Tuning an antibody against a phage tail assembly chaperone-like protein

The target was a phage tail assembly chaperone-like domain-containing protein from a Rhodobiaceae bacterium, and the sequence used may represent just one domain of it. The binding site combined helical surface with neighboring loops and the C-terminal tail. The binder was an antibody Fv, numbered here sequentially along each chain.

Target sequence: MSKTIVNLTNPGKDPVDGDEIEERQGSLTINYTYLKSSETEDDKARFWRDMELKNTDPMASIPDWPNRDKYLAYRTKLRDWPSTSDFPDTKPTL

Starting antibody: VH: QVQLVQSGAEVRKPGASVKVSCKASGDDFDFYSYSWVRQAPGQGLEWMGSISLFSGFTAYAQKFQGRVTITADESTSTAYMELSSLRSEDTAIYYCARIFFGDYGFDSWGKGTLVTVSS VL: DIQMTQSPSTLSASIGDRVTITCRASEGIHEFLAWYQQKPGKAPKLLIYKASNLQSGAPSRFSGSGSGTDFTLTISSLQPDDFATYYCQQAFGPTRTFGGGTKLEIK

The site's helices included target W48, M51, E52, N55, K70 and Y74, while its loops included I62, the stretch from D64 to N67, and the terminal L94. Every structure and outcome below was computed, and none has been checked in the lab. Each step made substitutions in the best design so far, called the template, and was judged against it.

The first step, light-chain H30Y, lowered the predicted affinity. This CDR-L1 histidine had rested against target I62 and D64 and formed a hydrogen bond to D64. The tyrosine variant could not be placed reliably, so its contacts are unknown. A longer ring with its polar group at the far end may have been unable to reproduce that bond. The template kept histidine.

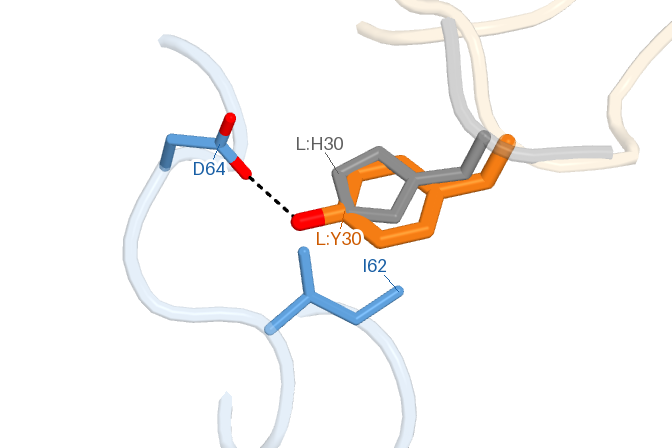
Light-chain H30Y beside target I62 and D64, with the old side chain in gray, the new one in orange and the target's residues in blue. In every panel, a dashed line is a polar contact in that particular model; only those that persist from model to model count as bonds in the text.

With heavy-chain D28S and light-chain F92Q installed, the antibody was predicted to be a far weaker binder. Heavy-chain D28 in CDR-H1 had only grazed target S2 and K3, whereas light-chain F92 in CDR-L3 had lain against D64, W65 and P66. The variant had no dependable binding geometry. Losing an aromatic ring beside tryptophan and proline seems the likelier cause, although the pair could not settle that. Both were discarded.

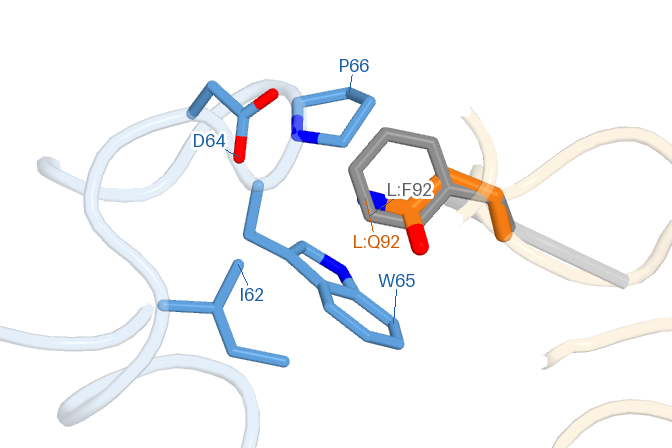
Light-chain F92Q, with the variant laid onto the earlier design's pose, near target I62, D64, W65 and P66.

Heavy-chain S55Y appeared to impair binding in the model. The small CDR-H2 serine had sat at the edge of contact with target E52, Y74, T93 and L94. Tyrosine left the placement of the antibody uncertain, perhaps because the space among those residues did not suit so large a group. Serine stayed.

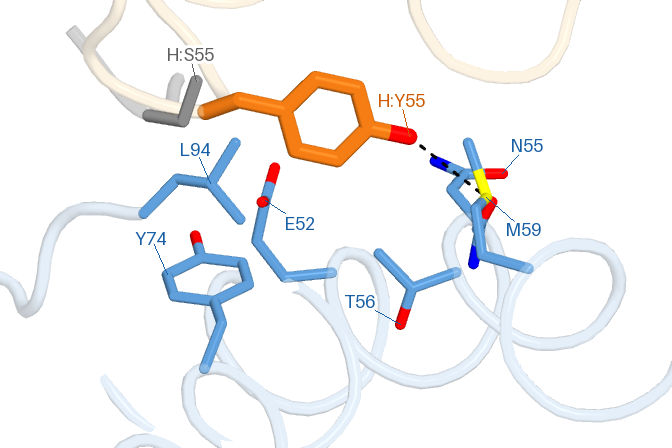
Heavy-chain S55Y among target E52, N55, T56, M59, Y74 and L94.

For heavy-chain F100H/G102L, predicted affinity stayed about level with the template. In CDR-H3, F100 had touched target Q25 and G26, and histidine shifted to G26 and S27. Leucine found no lasting partner where glycine had brushed target S27 and N55. Heavy-chain Y104 picked up target P58, while heavy-chain D103 and D107 lost their hydrogen bonds to target S27 and the M1 backbone. The changes may have been minor or may have canceled out, and neither substitution was kept.

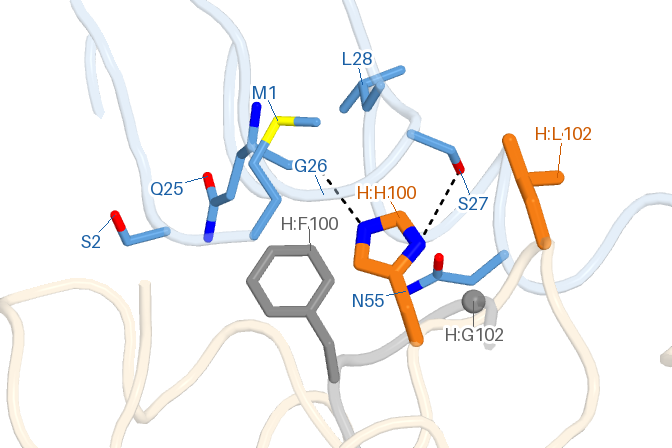
Heavy-chain F100H/G102L with nearby target residues, including Q25, G26, S27 and N55.

Next came heavy-chain Y32F, which maintained the predicted affinity. The CDR-H1 tyrosine had been in marginal contact with target M1 and S2, and phenylalanine made no consistent contact. The bond from heavy-chain D107 to the target M1 backbone disappeared again, suggesting that the target's N-terminus contributed little. The template was unchanged.

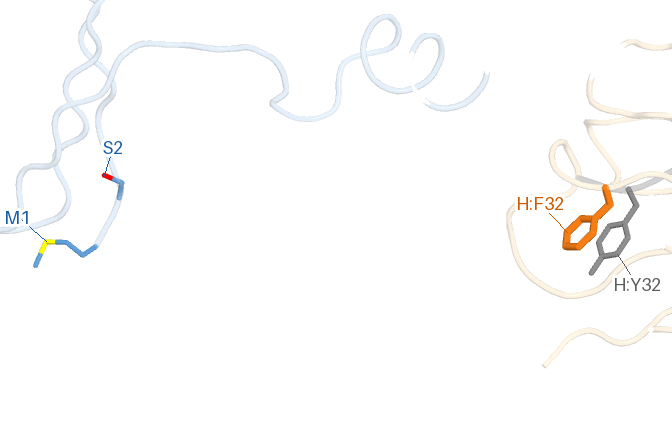
Heavy-chain Y32F near target M1 and S2.

Carrying light-chain F92L, the antibody was expected to bind far less well. The ring that had covered target D64, W65 and P66 was gone, and no trustworthy complex emerged. Leucine is also hydrophobic, so greasiness alone seemed insufficient. Together with the earlier glutamine variant, this suggested a need for a broad, flat aromatic face, and phenylalanine was retained.

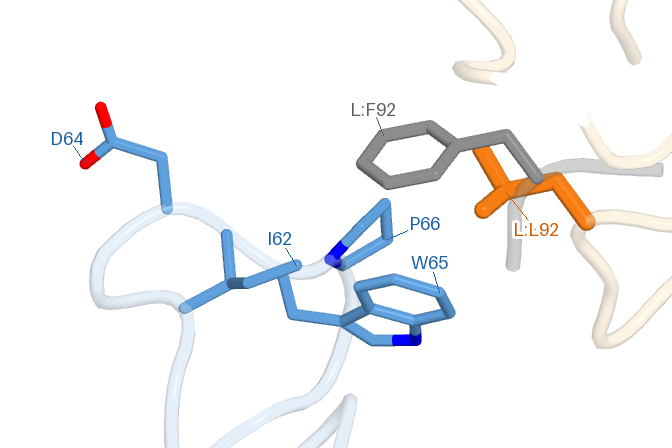
Light-chain F92L beside target I62, D64, W65 and P66.

Heavy-chain F54N with light-chain H30M appeared to impair modelled binding severely. Heavy-chain F54 in CDR-H2 had leaned on target W48 and E52, and light-chain H30 had supplied the hydrogen bond to D64. Asparagine offers much less nonpolar surface than phenylalanine, and methionine cannot donate a side-chain hydrogen bond. Either loss could have mattered, but the variant's position on the target was too uncertain to show new contacts. The pair was dropped.

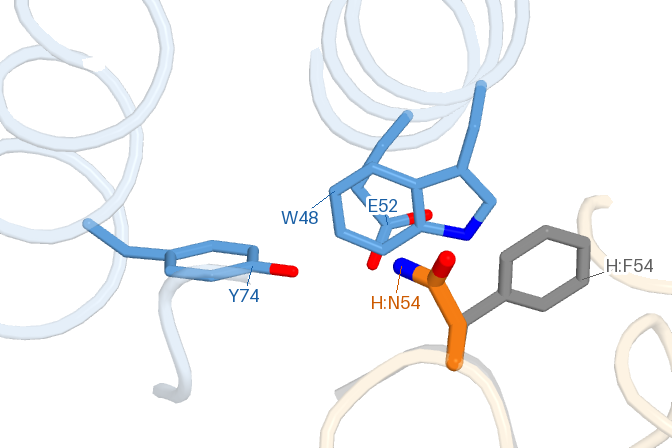
Heavy-chain F54N, with the variant laid onto the earlier design's pose, near target W48, E52 and Y74.

Heavy-chain F57H brought no real departure from the template's predicted affinity. Like phenylalanine, histidine at this CDR-H2 position lay against target L94, and it added a hydrogen bond to that residue's backbone. Light-chain F92 gained contact with target I62, and heavy-chain D107 lost its bond to M1. A new hydrogen bond can simply replace one made to water, which may explain the lack of benefit. Phenylalanine remained.

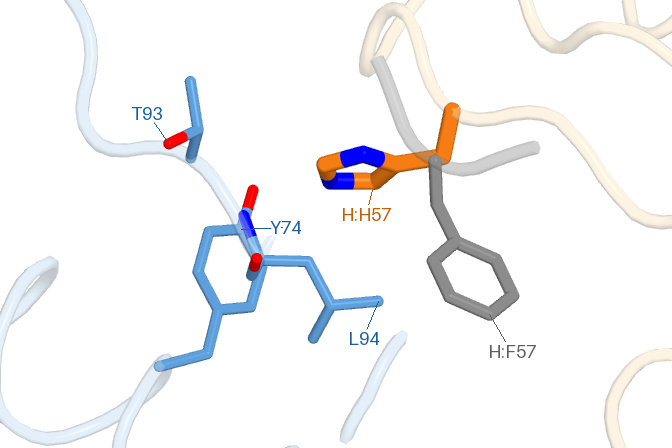
Heavy-chain F57H beside target Y74, T93 and L94.

The next step, light-chain P94D, raised the predicted affinity. The CDR-L3 proline had touched only target P66. Aspartate instead formed hydrogen bonds to target N67 and Y71, made a salt bridge with K70 and sat against Y71. Heavy-chain F57 also reached target K70, while the heavy-chain D107 bond to M1 was lost. A short acidic side chain plausibly suited this cluster of hydrogen-bond donors and positive charge. The variant became the template.

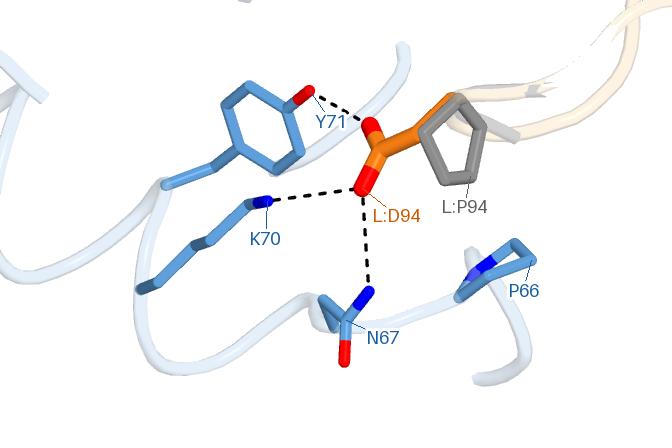
Light-chain P94D with target P66, N67, K70 and Y71.

With heavy-chain R98K and light-chain F32N in place, the antibody was predicted to be a poorer binder. Heavy-chain R98 in CDR-H3 had only skimmed target M1, and lysine held no contact. In CDR-L1, F32 had spanned target I62 and W65, but asparagine kept only W65. Light-chain D94 also stopped resting against target Y71. Reduced cover of the hydrophobic patch is a reasonable explanation, though a contribution from R98K cannot be excluded. Neither was carried forward.

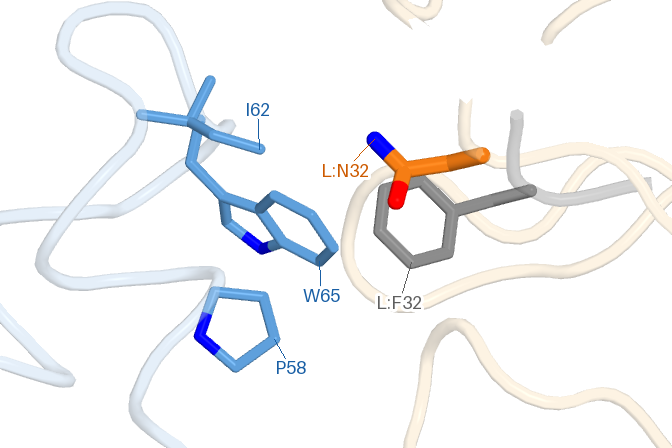
Light-chain F32N near target P58, I62 and W65.

Heavy-chain F100I appeared to have little effect on computed binding. Isoleucine met the same target residues as phenylalanine, Q25 and G26, and heavy-chain F31 gained contact with Q25. Since histidine had also been tolerated as part of a pair, this position seemed undemanding about side-chain type. The template kept F100.

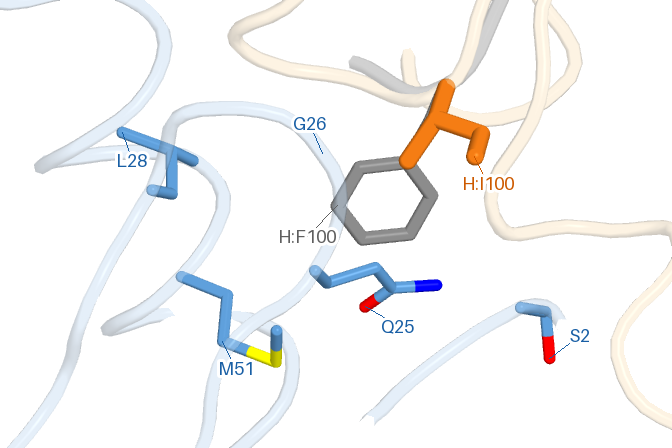
Heavy-chain F100I with nearby target residues, including Q25, G26, L28 and M51.

For heavy-chain F54M/G102H, predicted affinity rose above the template's. Methionine kept phenylalanine's contacts with target W48 and E52 and added M51. Histidine preserved the backbone hydrogen bond to target N55 that glycine made in this template, and its ring reached M59 and W65. Elsewhere in the heavy chain, D28 gained a hydrogen bond to target Q25, F31 met F47 and Y104 met S27. A flexible nonpolar chain may have fitted the helix well, and a ring may have filled space that glycine left empty and the earlier leucine had not used. The credit could not be divided, and both entered the template.

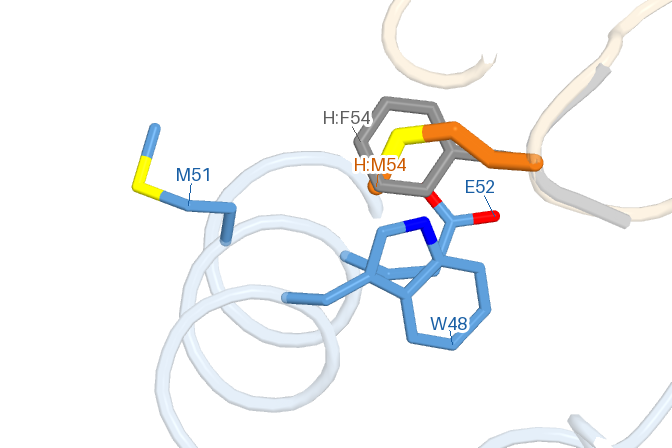
Heavy-chain F54M beside target W48, M51 and E52.

Then came light-chain A91S, which improved the predicted affinity. Alanine and serine at this CDR-L3 position both made only glancing contact with target W65. Light-chain D94 ceased to rest against target Y71, though their hydrogen bond remained. The contacts did not explain the gain. Serine was adopted into the template.

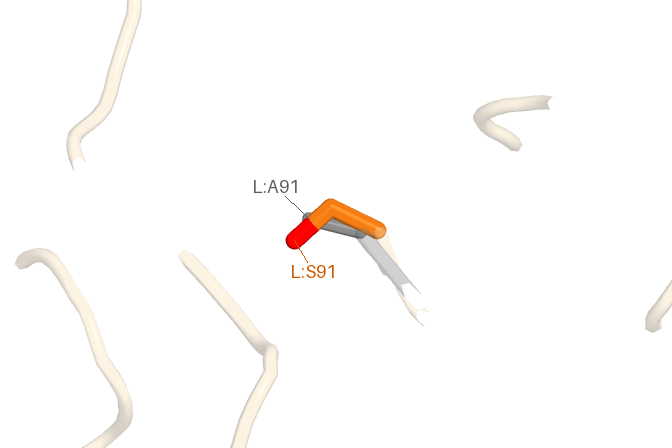
Light-chain A91S, with no target residue close enough to be drawn.

With heavy-chain S55M installed, the antibody was expected to bind less well. By now serine sat against target Y74 and L94, with a backbone-to-backbone hydrogen bond to L94. Methionine kept all of this and extended to target E52 and Y71. The backbone of heavy-chain M54 gained a hydrogen bond to target Y74, but heavy-chain F57 lost K70. A wider reach did not make a better interface, and, as with tyrosine, the extra bulk may have disturbed the loop's fit. Serine was kept.

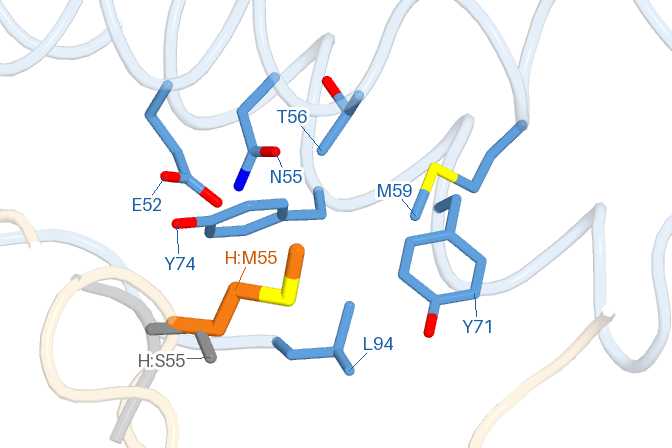
Heavy-chain S55M, with the old binder laid onto the new pose, among target residues including E52, Y71, Y74 and L94.

Heavy-chain M54F with light-chain D94Y appeared to weaken binding in the model. The restored phenylalanine touched target W48, M51 and E52, just as methionine had. Tyrosine lay against target N67 and Y71 but gave up aspartate's hydrogen bonds and its salt bridge with K70, and heavy-chain F57 also lost K70. That pointed toward light-chain position 94 as the cause, without proving it. The template stood.

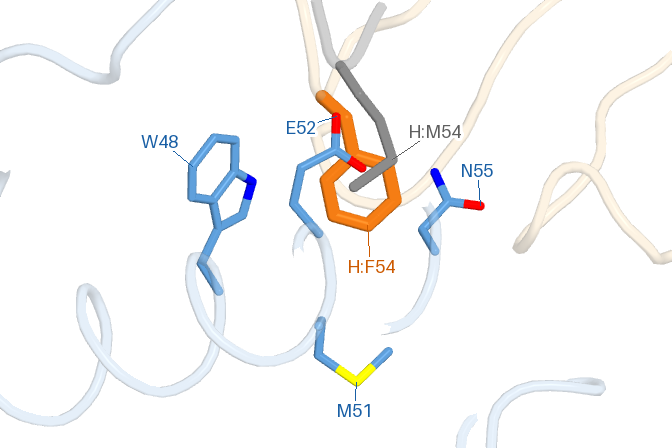
Heavy-chain M54F near target W48, M51, E52 and N55.

Light-chain D94A gave a decline in predicted affinity relative to the template. Alanine made no stable contact, so the bonds to target N67, K70 and Y71 vanished, along with the contact between heavy-chain F57 and K70. As a lone substitution, it supported the idea that the carboxylate itself mattered, since proline, tyrosine and alanine all lacked those bonds. Aspartate stayed.

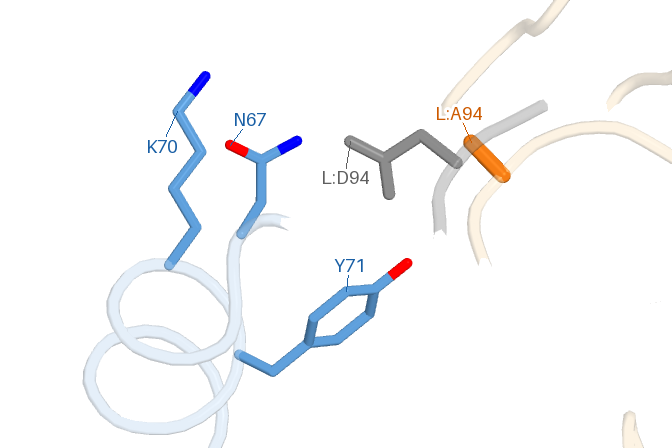
Light-chain D94A beside target N67, K70 and Y71.

The best design overall carried heavy-chain F54M/G102H and light-chain A91S/P94D. It was predicted to bind far better than the starting antibody, with moderate confidence in the modelled interface.

Final antibody: VH: QVQLVQSGAEVRKPGASVKVSCKASGDDFDFYSYSWVRQAPGQGLEWMGSISLMSGFTAYAQKFQGRVTITADESTSTAYMELSSLRSEDTAIYYCARIFFHDYGFDSWGKGTLVTVSS VL: DIQMTQSPSTLSASIGDRVTITCRASEGIHEFLAWYQQKPGKAPKLLIYKASNLQSGAPSRFSGSGSGTDFTLTISSLQPDDFATYYCQQSFGDTRTFGGGTKLEIK

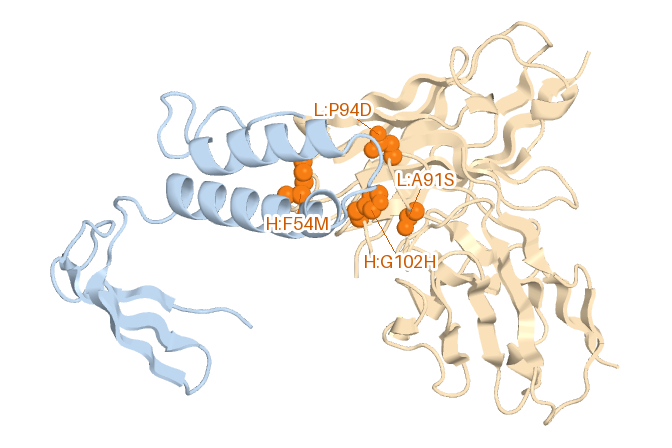
The whole final complex, with the target in pale blue, the binder in pale orange and the side chains that differ from the start as orange spheres.

Along the target's helical face, the predictions favored nonpolar cover of W48 and M51 from heavy-chain M54 and F31, and a ring at heavy-chain 102 reaching M59 and W65, although M54 and H102 were only introduced together. Heavy-chain F101 against target K54 and N55, and heavy-chain D30 in a salt bridge with K91, also featured in the final model but, like F31, were never varied. Near target L94, the predictions preferred a small serine at heavy-chain 55 and accepted either ring tried at 57. Heavy-chain 32 and 100 were tolerant of the changes tried.

On the light chain, the predictions favored aromatic rings at 92 and probably 32 around target W65, histidine at 30 to bond with D64, and aspartate at 94 to meet N67, K70 and Y71. Serine was preferred to alanine at light-chain 91 for reasons that remained unclear. They argued against adding bulk at heavy-chain 55, replacing light-chain H30, giving up the rings beside target W65, or removing the negative charge facing target K70.